Designing a minibinder against an Archangiaceae ester cyclase

Target, ester cyclase from Archangiaceae: MNAQQARELYERYLTRLYVQRDVESMTDFFAPDVVAQPLPAGLPEGVPGLKLMARVWLESFSDIRFTIHSFLYDQGLVAVRLAVTGVHTGSFMGIAPTGRRVEITDHPHFRLHNGKVVEIWDQLDMMSLLQQLGAIPPAVQAA

Starting binder: SLREAVENPKNPDEIAAAMVVLAYRYLRTGDEDAARRLARLLEGSRDPEVRFPAAWFLSQFPPELSDPERIRRVADLLSS

Every structure here, and every gain, loss or tie, is a computed estimate rather than a measurement.

1. Binder Gln60, in helix 4, lies against target Leu124 and Met126 and hydrogen-bonds to Gln123 and the Leu124 backbone. What does Q60N do to complex formation? Prediction: it is strongly favoured. Asn60 keeps both hydrogen bonds but leaves Met126, while binder Trp56 gains contact with target Leu124. The shorter amide may let the helix seat more snugly. This variant becomes the template, the best design so far and the basis for further edits.

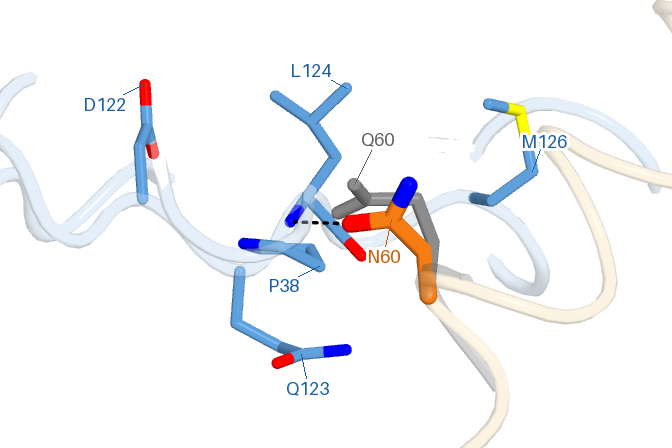
Q60N beside target Gln123, Leu124 and Met126, with the old side chain gray, the new one orange and target residues blue. Here and below, any dashes link polar atoms that lie close in one sampled model; some don't hold up in repeat predictions, and the text doesn't count them.

2. Binder Ser59, in helix 4, touches target Pro38 and Pro40, and its backbone hydrogen-bonds to Gln123. How does S59Y stack up against the template? Prediction: far behind it. Tyr59 keeps the backbone bond and adds a hydrogen bond to target Ala41, but loses Pro38. A small residue probably fits better against these rigid prolines. Ser59 stays.

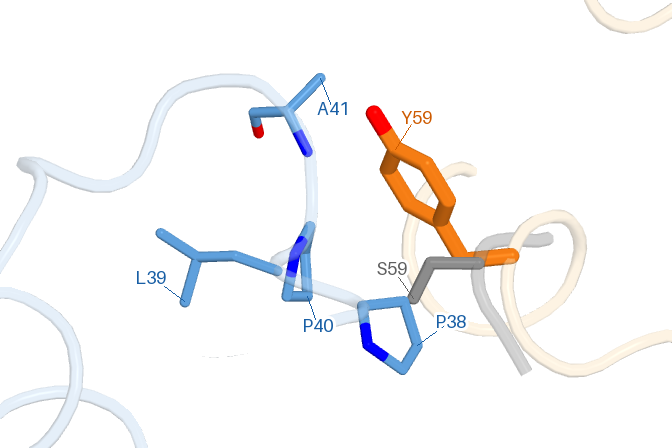
S59Y beside target Pro38, Pro40 and Ala41.

3. Binder Glu14, in helix 2, only grazes target Gly94. Would swapping in E14D be an upgrade? Prediction: no, more of a wash. Asp14 has no lasting target contact, and shortening a peripheral side chain while keeping its charge presumably changes little. The template keeps Glu14.

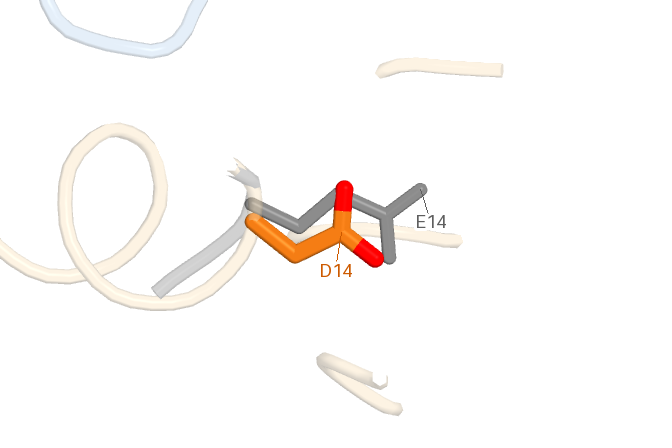
E14D, with no target residue near enough to draw.

4. Binder Ala17, in helix 2, rests on target Gly94, and binder Phe57, in helix 4, on target Leu130. Would A17F+F57L give a better binder? Prediction: no, a worse one. Phe17 adds target Ile95 and Ala135, but Leu57 only skims the surface, and binder Leu2 and Asp13 lose their contacts. Either the added bulk or the lost ring could be responsible. Neither edit is kept.

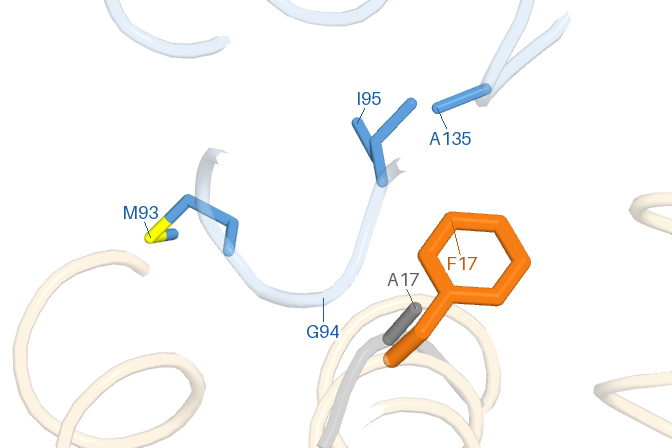
A17F beside target Gly94, Ile95 and Ala135.

5. Binder Ala16, in helix 2, lightly brushes target Met93 and Gly94. How does A16F affect complex formation? Prediction: it is strongly disfavoured. The binder can no longer be placed reliably, so its new contacts are unknown. A rigid ring may be hard to accommodate beside this target loop. The template is unchanged.

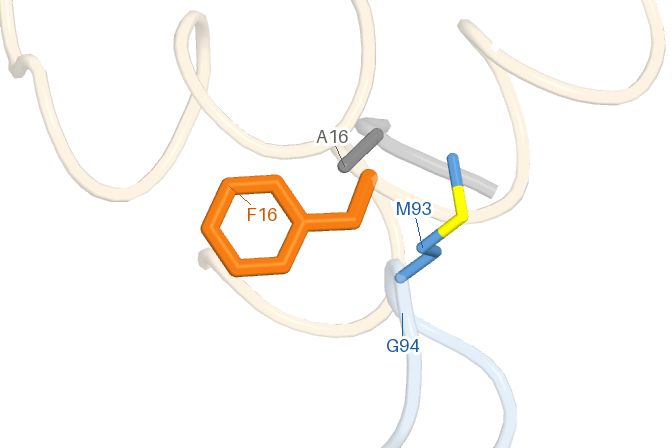
A16F beside target Met93 and Gly94.

6. Binder Trp56, in helix 4, nestles among target Pro40, Met53, Val56, Trp57, Met93, Leu124 and Met126. Where does W56M stand against the template? Prediction: far behind. The methionine loses target Met53, Val56 and Leu124. Although hydrophobic, its slender chain apparently cannot fill the space that the broad indole occupies. Trp56 stays.

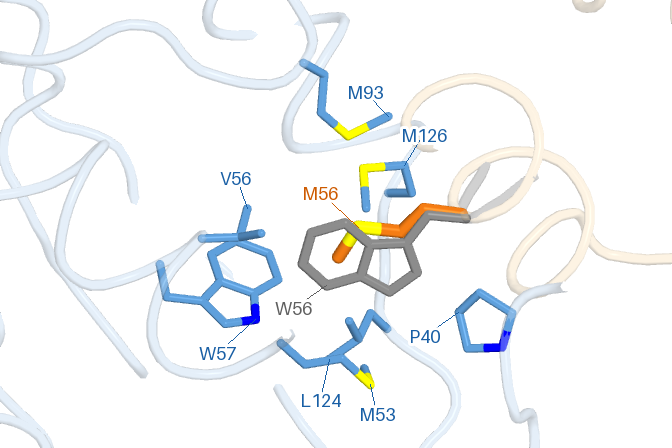
W56M among target Pro40, Met53, Val56, Trp57, Met93, Leu124 and Met126.

7. Binder Phe61, in the loop after helix 4, leans on target Met127. Would F61I be an upgrade? Prediction: no, a downgrade. Ile61 loses Met127 and only grazes target Gln123. Aromatic rings pair well with methionine, and the shorter, branched isoleucine probably lacks the reach. Phe61 stays.

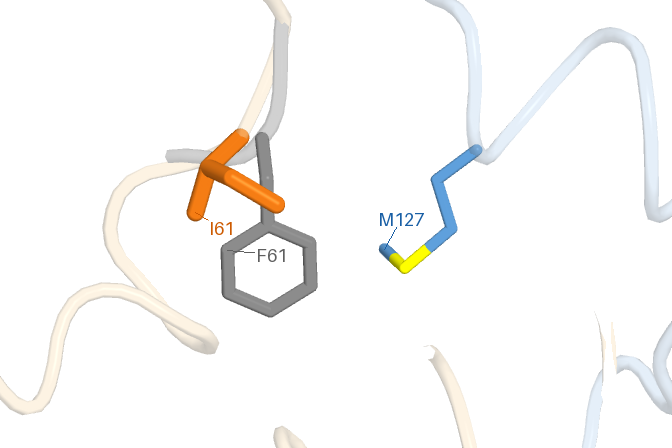
F61I beside target Met127.

8. Binder Pro53, in helix 4, sits against target Met93. Would P53Y make a better binder than the template? Prediction: no, a much worse one. Tyr53 keeps Met93 and adds target Val56, and binder Ala17 gains a backbone hydrogen bond to Met93, but binder Trp56 loses target Leu124. Proline's shape may matter more to the seating of this helix than extra contacts do. The edit is dropped.

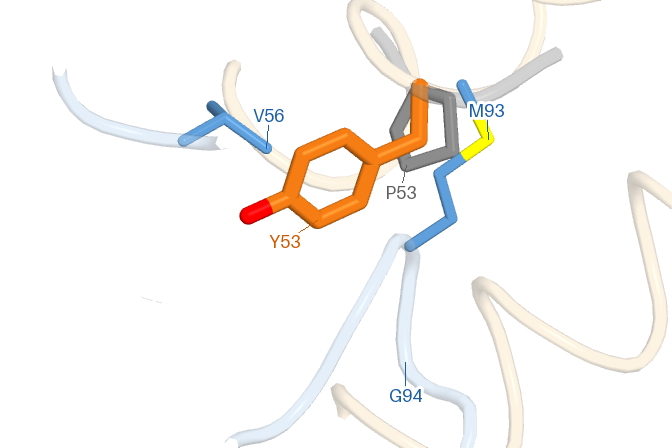
P53Y beside target Val56, Met93 and Gly94.

9. Binder Leu2, in helix 1, touches target Ala135, and binder Asp13, in helix 2, touches target Gly94. What does L2G+D13E do to complex formation? Prediction: it is strongly disfavoured. Gly2 makes no lasting contact, and Glu13 trades Gly94 for a hydrogen bond to target Ser91. Glycine removes a hydrophobic side chain and may loosen the helix, though the two edits' effects cannot be separated. Both are dropped.

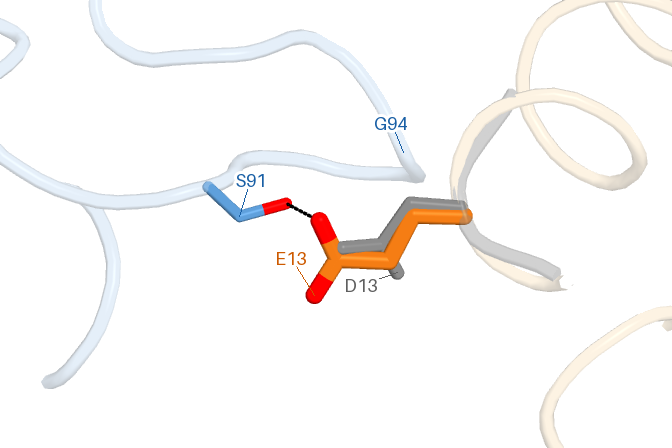
D13E beside target Ser91 and Gly94.

10. Binder Val21, in helix 2, just reaches target Ala135, while binder Asn60 hydrogen-bonds to target Gln123 and Leu124. How does V21W+N60Y compare with the template? Prediction: far behind it. No dependable bound arrangement emerges. Either large ring could crowd the interface, and tyrosine also removes the amide that bonds to Leu124. The template stands.

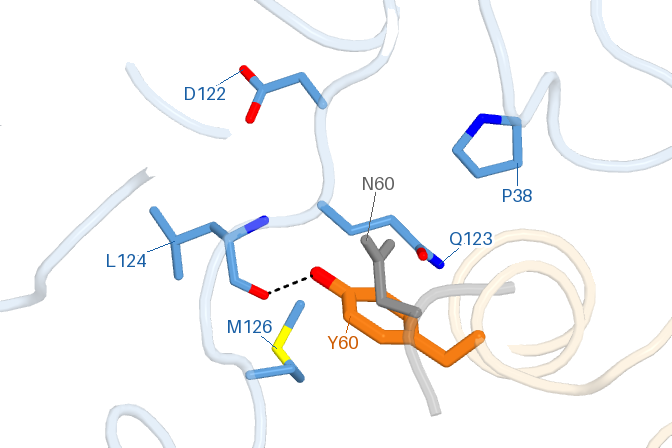
N60Y beside target Gln123, Leu124 and Met126.

11. In helix 2, binder Ala16 brushes target Met93 and Gly94, and binder Ala17 rests on that glycine. Would swapping in A16K+A17I be an upgrade? Prediction: yes, an upgrade. Lys16 settles against Gly94, while Ile17 contacts target Gly94 and Ile95 and forms a backbone-to-backbone hydrogen bond with Met93. The longer aliphatic chains probably cover this loop better, though neither edit can take sole credit. Both join Asn60 in the new template.

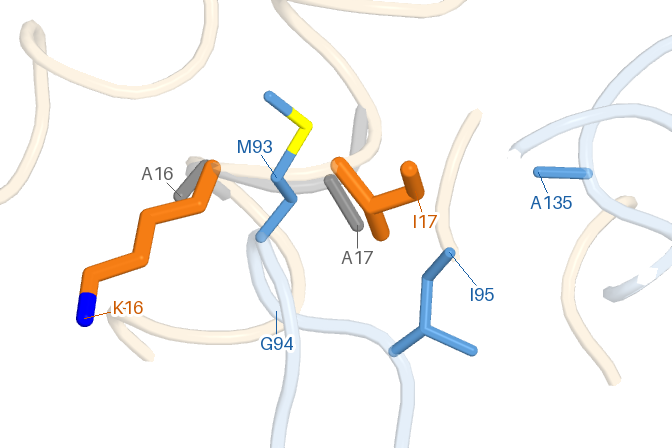
A16K+A17I beside target Met93, Gly94, Ile95 and Ala135.

12. Binder Pro53 meets target Met93, and binder Asn60 hydrogen-bonds to target Gln123 and the Leu124 backbone. Would P53F+N60D give a better binder? Prediction: no, a much worse one. The binder's placement is too uncertain to assign contacts. Aspartate adds a charge and lacks asparagine's side-chain hydrogen-bond donor, while phenylalanine replaces a compact ring with a bulky one, so either could be at fault. Neither is kept.

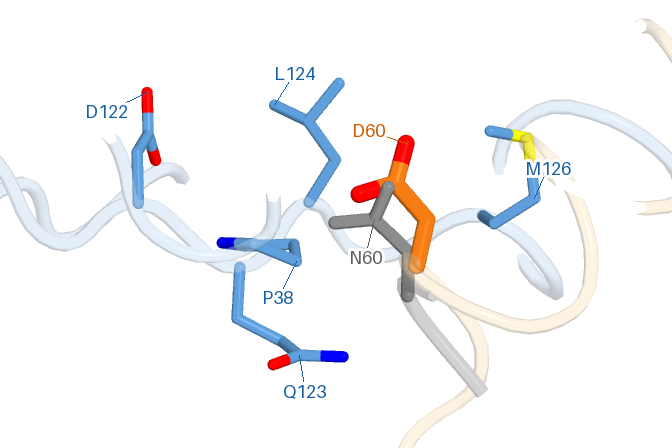
N60D beside target Asp122, Gln123 and Leu124.

13. Binder Leu2 lies against target Ala135. How does L2R affect complex formation? Prediction: it is essentially unaffected. Arg2 keeps Ala135, touches target Gly134 and hydrogen-bonds to its backbone. Arginine's long stem may stand in for leucine, while the new bond may merely replace one with water. The template keeps Leu2.

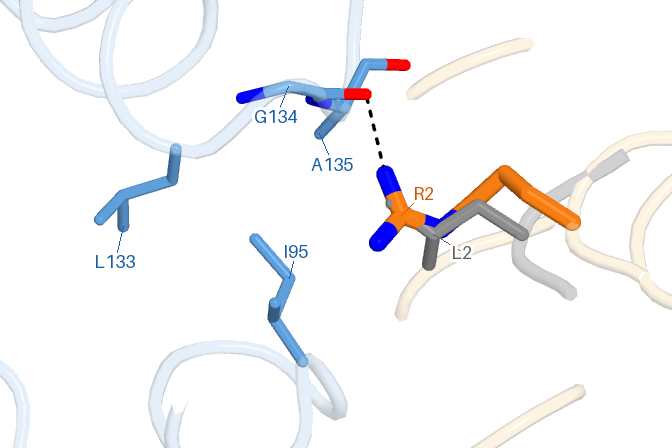
L2R beside target Gly134 and Ala135.

14. Binder Asp13 touches target Gly94, and binder Phe52, in helix 4, lies on target Pro40 and Leu43. How does D13E+F52Y stack up against the template? Prediction: behind it. Glu13 adds a hydrogen bond to target Ser91, and binder Lys16 gains target Met93. However, Tyr52 leaves Pro40 and Leu43 for target Val56, and binder Trp56 loses target Leu124. The hydroxyl may suit that hydrophobic patch poorly, though Glu13 could share the blame. Both edits are dropped.

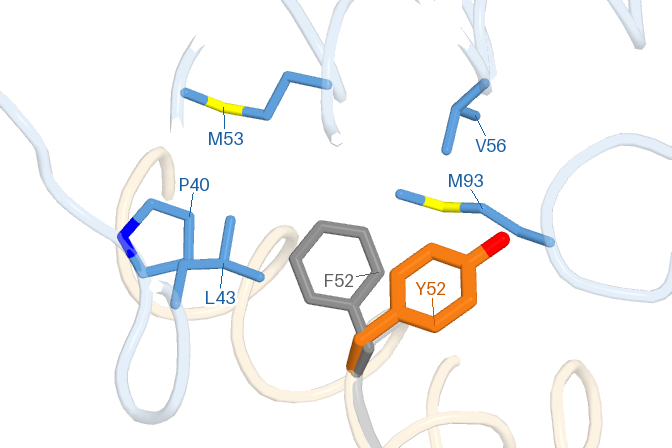
F52Y beside target Pro40, Leu43 and Val56.

15. Binder Lys16 lies along target Gly94. Would K16H be an upgrade? Prediction: no, a large downgrade. His16 only skims target Met93 and Gly94. Together with the phenylalanine result, this suggests that a ring fits here less well than a flexible chain. Lys16 stays.

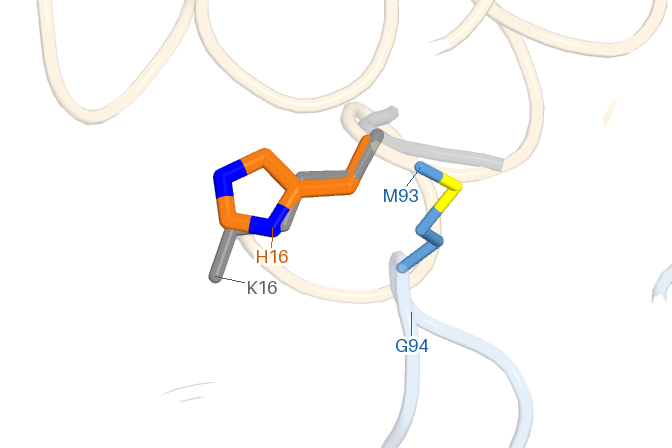
K16H beside target Met93 and Gly94.

16. Binder Lys16 contacts target Gly94, and binder Phe61 contacts target Met127. Would K16R+F61Q yield a better binder? Prediction: no, a much worse one. Arg16 keeps Gly94, but Gln61 makes only glancing contact with target Gln123 and Met127. Losing the aromatic ring is a likely cause, given F61I, although arginine may also contribute. The template is unchanged.

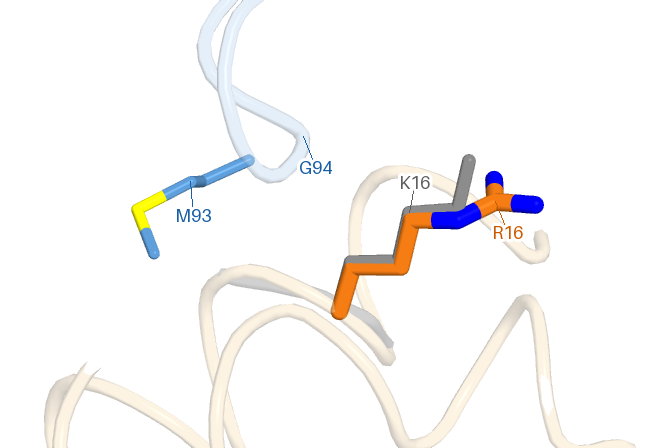
K16R beside target Met93 and Gly94.

17. Binder Pro53 rests against target Met93. What does P53A do to complex formation? Prediction: it is strongly disfavoured. Ala53 still touches Met93, and binder Lys16 now does too, so the contacts do not explain the loss. With both small and large replacements faring poorly, proline's constrained backbone may be what matters. Pro53 stays.

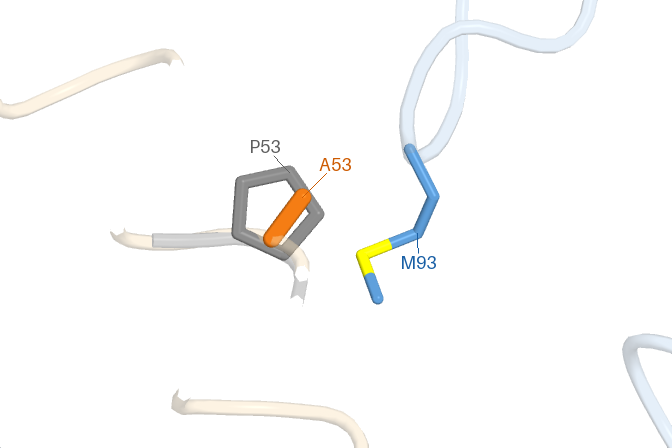
P53A beside target Met93.

18. Binder Asn60 touches target Leu124 and hydrogen-bonds to its backbone and to Gln123. Where does N60Q, a return to the starting residue, stand against the template? Prediction: far behind. No reliable complex is obtained, so contacts offer no explanation. The result agrees with the first variant and suggests that one extra methylene spoils the fit. Asn60 stays.

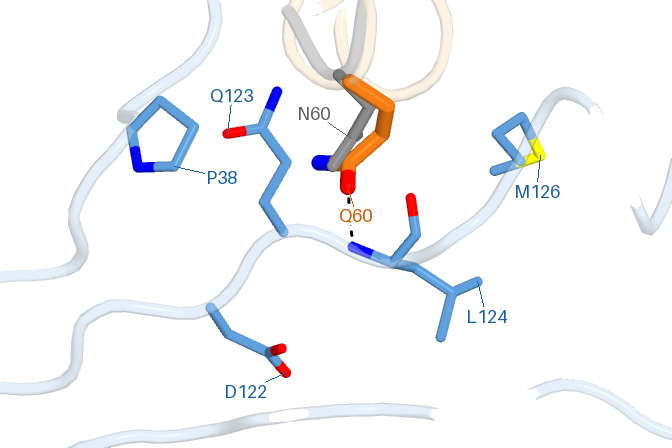
N60Q beside target Gln123, Leu124 and Met126.

19. Binder Asp13 sits against target Gly94. Would swapping in D13S be an upgrade? Prediction: no, about even. Ser13 only brushes target Met93 and Gly94, which suggests that neither aspartate's charge nor its contact is essential. The template keeps Asp13.

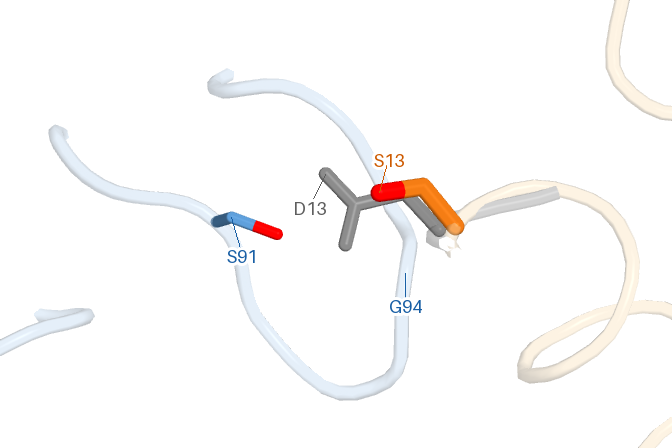
D13S beside target Ser91 and Gly94.

The best design overall is A16K+A17I+Q60N. It is predicted to bind far better than the starting binder, and its interface is modelled with confidence.

Final binder: SLREAVENPKNPDEIKIAMVVLAYRYLRTGDEDAARRLARLLEGSRDPEVRFPAAWFLSNFPPELSDPERIRRVADLLSS

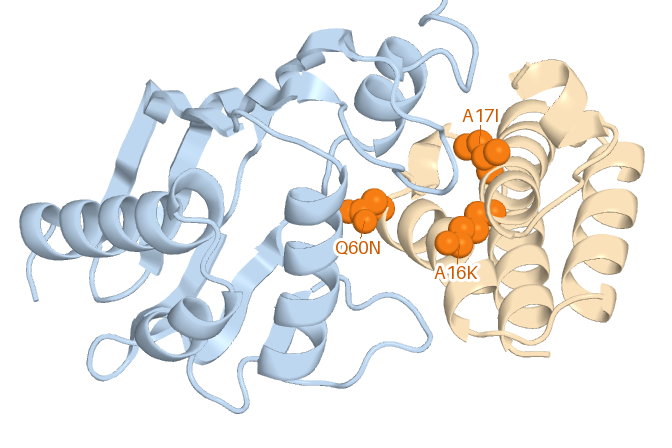
The whole final complex, with the target pale blue, the binder pale orange and the side chains changed by A16K+A17I+Q60N as orange spheres.

What does this target want from a binder? The predictions favour a largely hydrophobic interface built around helix 4. Binder Trp56 supplies a broad ring for the patch around target Met53, Trp57, Met93 and Met126. Nearby, the binder does best with proline at 53, a small serine at 59 and asparagine at 60, whose short amide bonds to the target Leu124 backbone. An aromatic residue at binder position 61 suits target Met127. Binder Phe52 and Phe57 also look worth keeping, although each is changed only alongside another edit.

Against the target loop from Met93 to Ile95, the predictions favour the binder's flexible Lys16 paired with branched, hydrophobic Ile17. Binder positions 2, 13 and 14 are more forgiving, accepting arginine, serine and aspartate respectively. The predictions argue against rings at 16, bulk at 59, a longer side chain at 60, replacing Pro53, and giving up the aromatic rings at 56 or 61. An added hydrogen bond is no assurance of improvement, especially when existing hydrophobic contacts are lost along the way.